# Editing a Helical Minibinder Against an EthD Family Reductase

The target is an EthD family reductase from Pseudonocardia sp., and the binder is a minibinder of 73 residues. Both structures and outcomes here are computed, not measured, so whether any of these designs really binds is unknown.

Target sequence: MTADHLPEVFVSVTLTVLYNPPADPATFDKHYDDVHAPLAAKISGLESFTLVRPGPGPDGSAPQYHLIATLTFPSQEAMAEAMASPEGRAATDDLPNFAMAGATMLVGERTVVV

Starting binder sequence: QLSASEIVEEFYDFIYEAVLSVLEKKVKERKNPEFVERLFKLLEEALKEYSSEVTAYYRQRFLKIIRMFKKQQ

Predicted structure:
Amino acid sequence: MTADHLPEVFVSVTLTVLYNPPADPATFDKHYDDVHAPLAAKISGLESFTLVRPGPGPDGSAPQYHLIATLTFPSQEAMAEAMASPEGRAATDDLPNFAMAGATMLVGERTVVV
Amino acid sequence: QLSASEIVEEFYDFIYEAVLSVLEKKVKERKNPEFVERLFKLLEEALKEYSSEVTAYYRQRFLKIIRMFKKQQ
């Protein structure tokens, strides 16, 4: 790890949203892709915005989450400003249109190992 | 299965807690006043729109943080 060669440390922050399985996965996916992701992508200050769509487990079991969204910001300040912004609010206001099964939201510091 | 209001309330509780925690920390540390002022304006806009018990709670926390910041000036 070469991070100790840097005189200053930038602590990036990740907002992770884990969406519970919806009653109608196809409708969820269409709205997310056509409407929600474009809204979230307008949030200023994003370093990255990625999605994981879990598949069945090795034993064929259904996944615990339907979709996992990860939004990374360069700092706690950038994340707070983004979440309070009109673009952040527009993304949040869209959630009732597709996330009726609920979701878990997590915020944490991001550490790069490789 | 959540209602529309439950979904919005749950996510905004998380968001307001997260945002106000960052704001309060910077005010207490006396750090980054330009960021603090920008975030004040964004939160003022966000909290104006509707009056609800959830919004009222976060508005009171926000006002306490504003008073703390102005006392430092």

The binder meets the target through its first two helices and the short loop before them. In the starting model, the front of helix 1 lies over a mostly nonpolar patch of the target: L95, P96, M100, A103 and M105. Farther along, helix 1 crosses A80 and M83 and reaches E77. Helix 2 runs beside E77, E81 and A84, with R89 nearby. The site is therefore nonpolar ground edged with charge, notably the acidic E77, E81 and D93 and the basic R89.

Each design below was built on the baseline, meaning the best design so far, and compared with it.

## V8->K

This edit, near the start of helix 1, is expected to make a stronger binder, and it was carried forward. V8 had rested against the target's P96. K8 kept that contact and added a salt bridge with the target's D93. The likely reason is charge: a basic side chain can pair with an acidic one, and valine cannot.

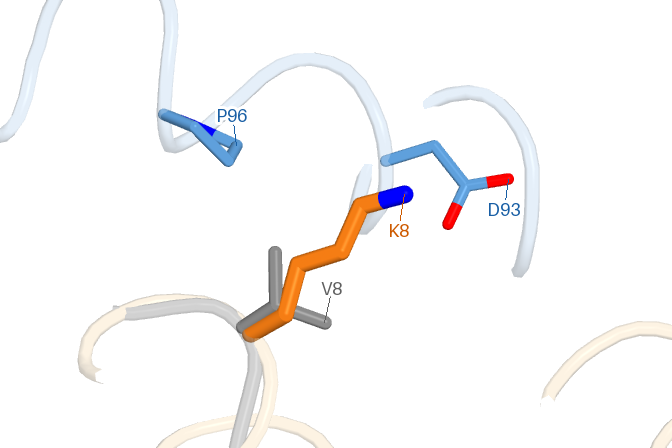
Close-up of V8->K, with the old side chain gray, the new one orange and the target's D93 and P96 blue. Only one of the repeated predictions is pictured each time, with dashes for its possible hydrogen bonds; the text goes by what most predictions agree on, which may be fewer bonds.

## L42->V

On helix 2, this edit left computed binding about where it was, and the baseline stayed the same. L42 had touched the target's E81 and A84, while V42 touched only A84. Valine is smaller but still nonpolar, which may be why so little changed.

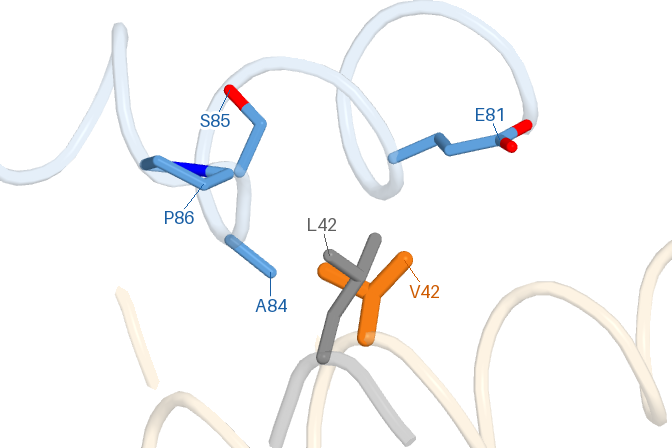
Close-up of L42->V beside the target's E81, A84, S85 and P86.

## K8->Y/F35->H

With one edit on each helix, this design is predicted to bind far more weakly, so neither edit was kept. Y8 still lay against the target's D93 and P96, but the salt bridge to D93 was gone. On helix 2, F35 had covered parts of E77 and E81; H35 stayed against E77 and formed an H-bond to E81. Losing the charge pair at position 8 probably hurt, though the two edits were not separated.

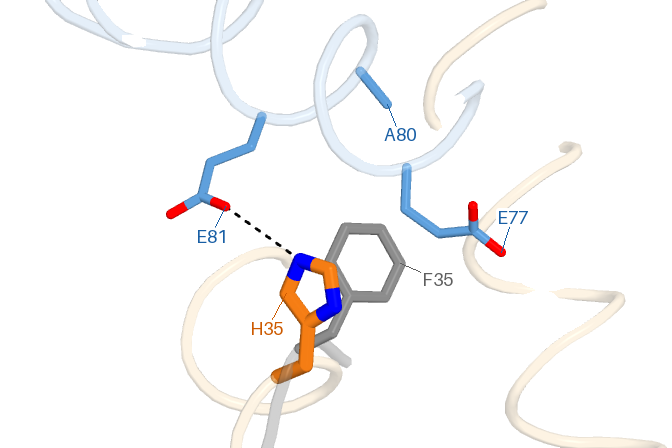
Close-up of F35->H beside the target's E77, A80 and E81.

## Q1->N/F11->P

Computed binding went down for this pair, one edit in the leading loop and one in helix 1. The baseline did not move. Q1 had touched the target's M100, and N1 held nothing steadily. F11 had sat among L95, A103 and M105, of which P11 kept only L95. The binder's L2 also lost its backbone-to-backbone H-bond with M100, and I7 let go of L95 and P96. The weaker prediction plausibly reflects this wider loosening, which cannot be assigned to either edit.

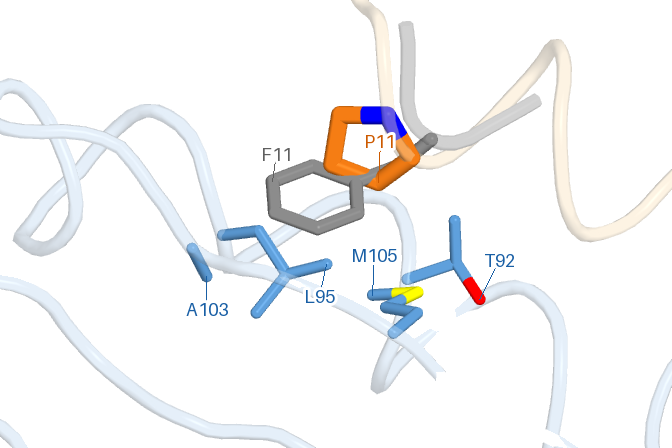
Close-up of F11->P beside the target's T92, L95, A103 and M105.

## F35->N/L42->W/E49->D

These helix 2 edits together gave a far poorer predicted binder, and none was kept. N35 only grazed the target's E81, where F35 had also covered E77. W42 kept A84 but not E81. E49 had formed a salt bridge with the target's R89, and D49 made no lasting contact. Aspartate carries the same charge on a shorter side chain, so reach may be part of the problem. The design does not show how much each edit cost.

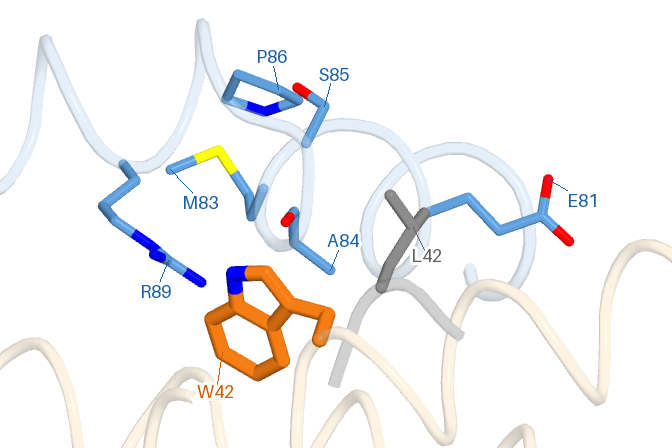
Close-up of L42->W beside the target's E81, M83, A84, S85, P86 and R89.

## L2->V/E10->Y/F11->N

This design is expected to be a weaker binder than the baseline, which stayed in place. V2 preserved the H-bond to M100, since that bond runs between backbones. Y10 gained contact with the target's M105 and an H-bond to its backbone. N11, however, only skimmed T92, L95 and M105, and the neighboring Y12 lost its contacts with T92, D93 and the backbone of R89. A polar asparagine facing nonpolar L95 and M105 is a plausible weakness, but the edits were tested only together.

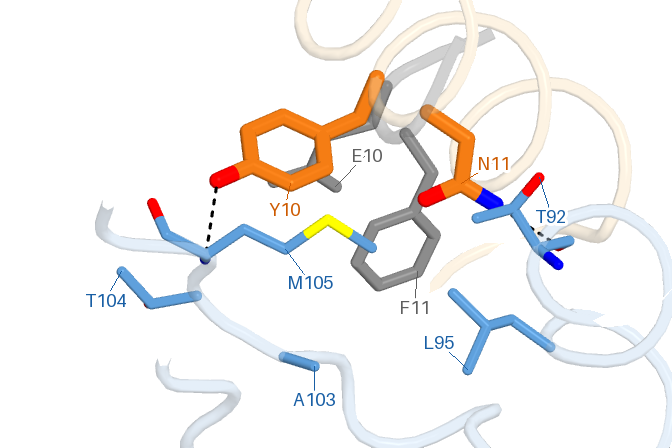
Close-up of F11->N and E10->Y beside the target's T92, L95, A103, T104 and M105.

## F14->V/A18->V

Computed binding went up with these two helix 1 edits, and both joined the baseline. F14 had touched the target's M105, L106 and V107; the smaller V14 kept only M105. A18 had merely brushed M83, whereas V18 lay against both A80 and M83. The extra nonpolar bulk at position 18 may have helped, but this design alone cannot separate it from the change at 14.

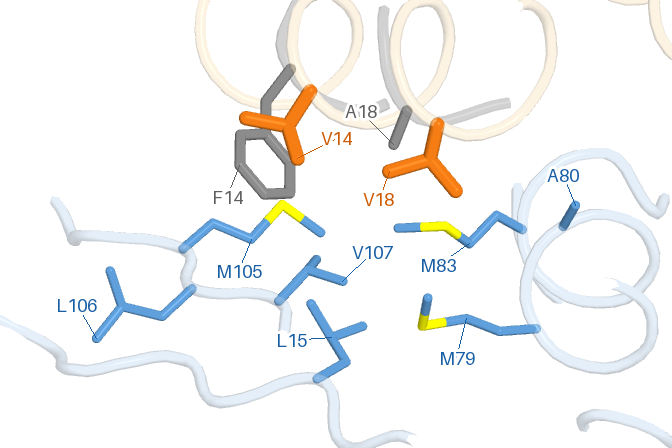
Close-up of F14->V and A18->V beside the target's L15, M79, A80, M83, M105, L106 and V107.

## Q1->N/V14->F/K26->L

This combination made no real difference to predicted binding, and the baseline was unchanged. N1 still touched M100. F14 regained a broad set of target contacts: L15, M83, M105 and V107. Near the end of helix 1, K26 had paired with the target's E77, and the uncharged L26 gave up that salt bridge. Gains at 14 and losses at 26 may have offset each other, though the contacts cannot prove it.

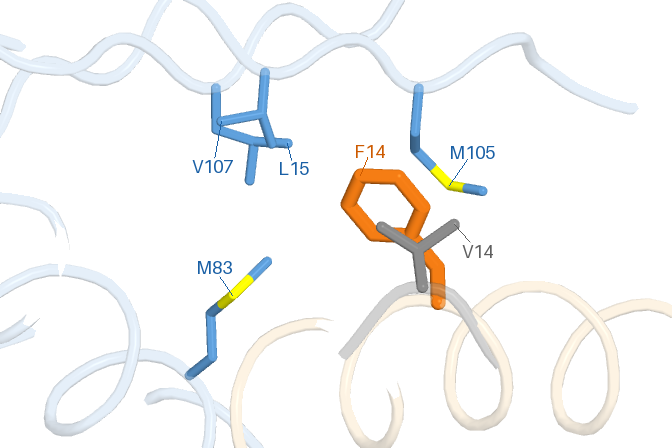
Close-up of V14->F beside the target's L15, M83, M105 and V107.

## F11->I/R38->I/A46->Q

Here the design is predicted to bind far more weakly, and all three edits were dropped. I11 kept the target's L95 and M105 but lost V17 and A103. On helix 2, R38 had formed a salt bridge with the target's E81, which I38 only grazed. Q46 stayed against R89 and added an H-bond to the backbone of A84. Isoleucine has no charge to offer E81, a likely part of the drop, but the edits were not isolated.

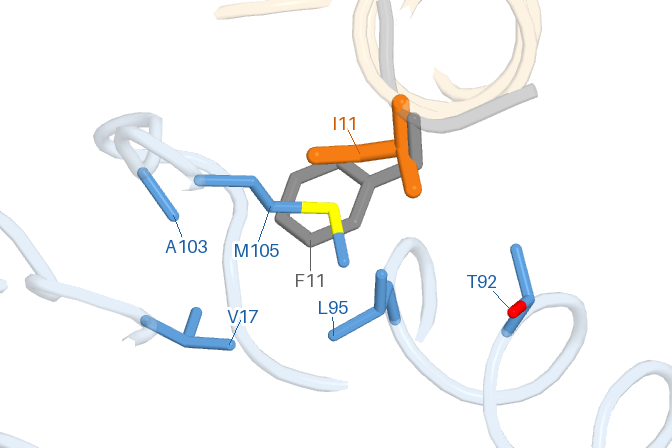
Close-up of F11->I beside the target's V17, T92, L95, A103 and M105.

## L2->A/F11->W/V14->A

Predicted binding held about level with these three edits, so the baseline stood. A2 kept the backbone H-bond to M100. W11, another large aromatic, kept every contact F11 had made with the target: V17, L95, A103 and M105. A14 still touched M105. Elsewhere, the binder's E45 lost its salt bridge with R89, while Y12 gained an H-bond to that residue's backbone. The similar contacts at the edited positions fit the level result.

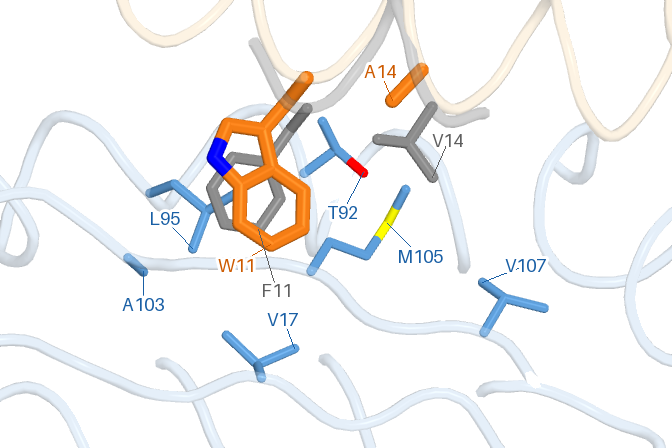
Close-up of F11->W and V14->A beside the target's V17, T92, L95, A103, M105 and V107.

## A4->G/I7->N

This pair, at the front of helix 1, is a poorer predicted binder, and the baseline was retained. A4 had rested on the target's P96, and G4 had only fleeting contact nearby. I7 had covered L95 and P96, but N7 held neither. The loop loosened too: Q1 lost M100, and L2 lost its backbone H-bond there. Polar asparagine is a poor match for nonpolar L95 and P96, which may explain part of the loss.

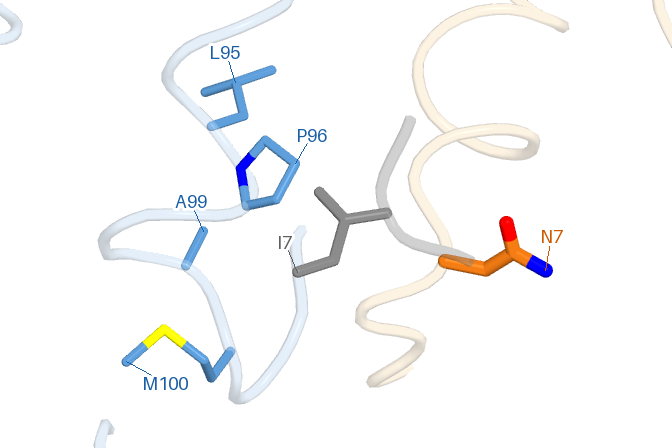
Close-up of I7->N beside the target's L95, P96, A99 and M100.

## A4->P

Tested alone, this edit is expected to bind about as well as the baseline, which was left as it was. P4 kept A4's contact with the target's P96, and the binder's I7 also touched M100. Both residues are small and nonpolar, consistent with so little change.

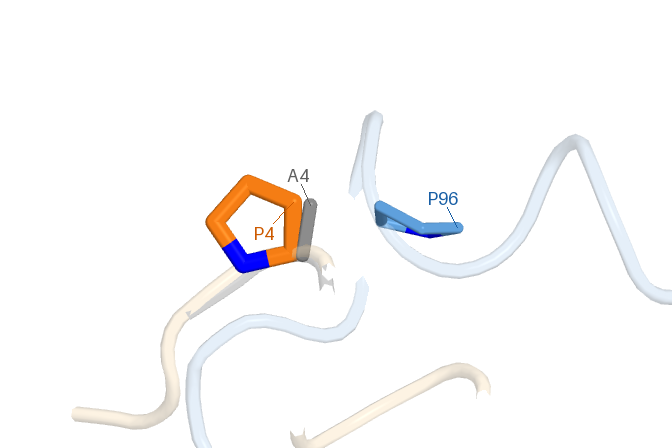
Close-up of A4->P beside the target's P96.

## A4->N/F11->E

Computed binding dropped sharply with this pair, and neither edit was carried forward. N4 lost the contact with P96. E11 still touched the target's A103 and M105 but not V17 or L95. In the loop, Q1 and L2 both lost their hold on M100. Placing a charge against this nonpolar patch is a plausible cost, although A4->N may have contributed.

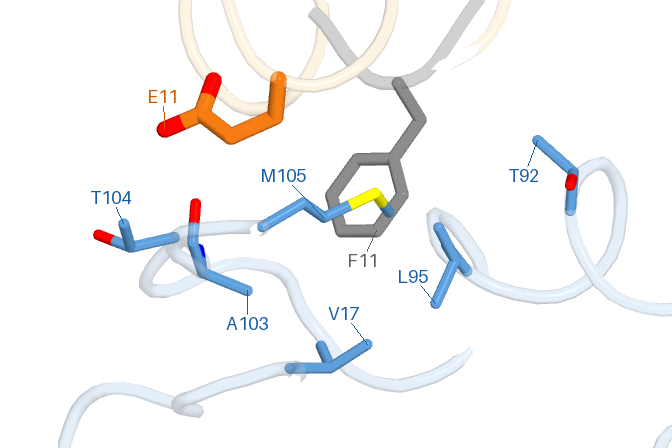
Close-up of F11->E beside the target's V17, T92, L95, A103, T104 and M105.

## F11->A

On its own, this edit left predicted binding roughly the same, and the baseline was kept. A11 gave up the target's V17, L95 and A103, holding only M105. Meanwhile, the binder's Y12 reached R89, and V18 touched M79 and V107. Those new contacts may have made up for the smaller side chain.

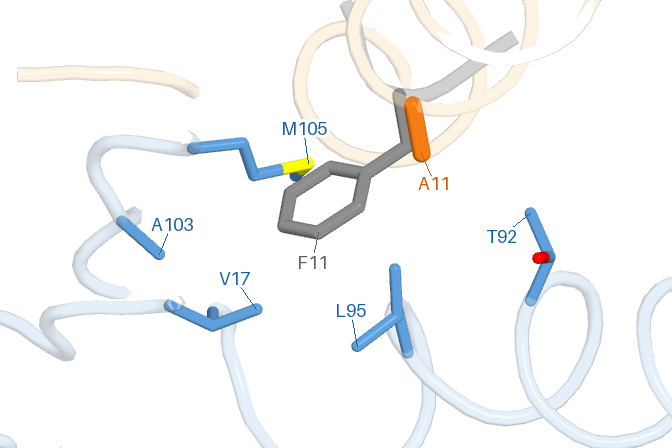
Close-up of F11->A beside the target's V17, T92, L95, A103 and M105.

## Q1->N

This single loop edit brought no meaningful shift in computed binding, so the baseline remained. N1 touched the target's M100 just as Q1 had. The two side chains carry the same polar group and differ only in length, which fits the result.

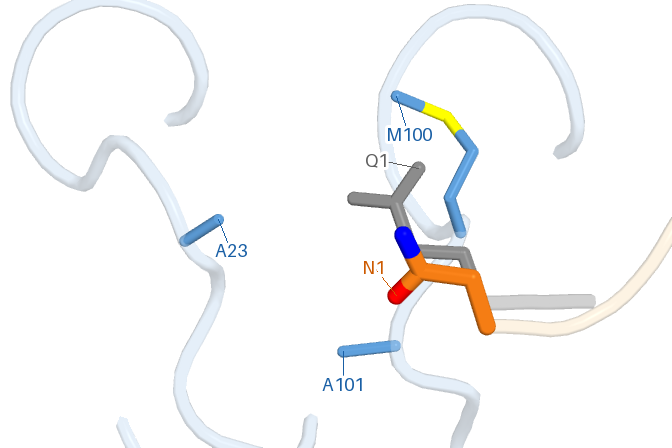
Close-up of Q1->N beside the target's A23, M100 and A101.

## L2->F/I7->Y/L42->Q

Together these edits are predicted to make a far weaker binder, and none was retained. F2 touched the target's A101 but lost the backbone H-bond to M100. Y7 left P96 yet reached L95, A99, G102 and A103. Q42 kept L42's contacts with A84 and S85. Q1 also lost M100, and E45 lost its salt bridge with R89. The larger side chains at 2 and 7 may have disturbed the loop's fit, but the cause is not isolated.

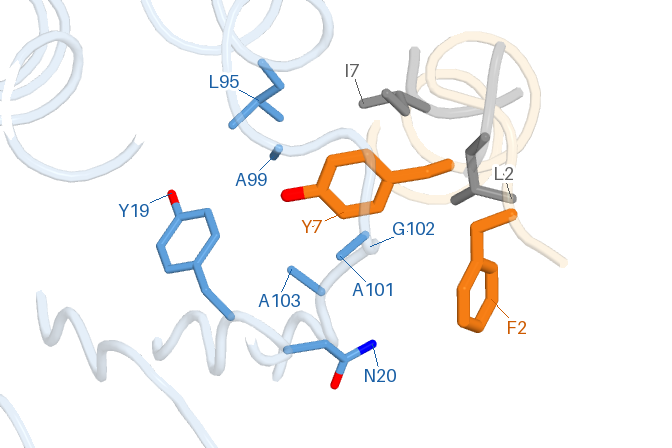
Close-up of I7->Y and L2->F beside the target's Y19, N20, L95, A99, A101, G102 and A103.

## E10->Q/F11->A/Y16->F

This helix 1 combination is a better predicted binder, and all three edits entered the baseline. E10 had only brushed the target's A103, while Q10 formed an H-bond to its backbone. A11 again kept M105 alone, with Y12 touching R89 and V18 touching M79. Position 16 had no steady target contact before or after. Since F11->A was about neutral by itself, the gain probably needed at least one of the other edits. The new H-bond from Q10 is a plausible contributor.

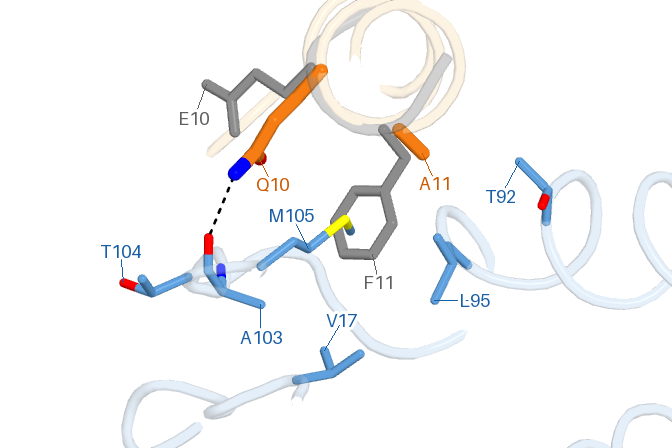
Close-up of F11->A and E10->Q beside the target's V17, T92, L95, A103, T104 and M105.

## The overall best

That last design finished as the overall best, and it is predicted to bind far more tightly than the starting one. It carries V8->K, E10->Q, F11->A, F14->V, Y16->F and A18->V.

Final binder sequence: QLSASEIKEQAYDVIFEVVLSVLEKKVKERKNPEFVERLFKLLEEALKEYSSEVTAYYRQRFLKIIRMFKKQQ

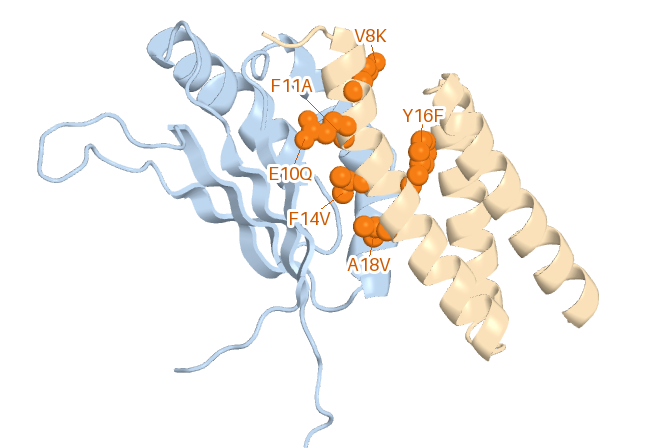
The whole final complex, with the target pale blue, the binder pale orange and the side chains that differ from the start shown as orange spheres.

## What this target wants from a binder

The predictions favor a nonpolar helix 1 face with charges placed at its edges. Position 8 has the clearest lesson: lysine, beside the target's D93 and P96, improved the design on its own. Position 7 seems to want a nonpolar side chain such as isoleucine against L95 and P96, since asparagine and tyrosine there appeared only in weaker designs. Position 4 accepts small nonpolar residues.

Position 11 is more forgiving than its location suggests. Phenylalanine and alanine gave similar predictions, and tryptophan appeared in a design that held level. Asparagine and glutamate came only with losses, so polar or charged groups look risky there. Valine at 18 and glutamine at 10 came in with gains, but neither was tested alone.

In the loop, the backbone H-bond between the binder's L2 and the target's M100 looks worth protecting. Every design that lost it was predicted to be weaker, though other changes always came with that loss.

On helix 2, the predictions favor keeping F35 over E77 and E81, R38 paired with E81, and E49 paired with R89. Replacements at these positions appeared only in much weaker designs, always alongside other edits. Position 42 tolerates valine, while tryptophan and glutamine came only with large losses. The safest course is to keep basic groups near the target's acids, acidic groups near R89, and polar side chains off the nonpolar patch unless they have a partner for an H-bond.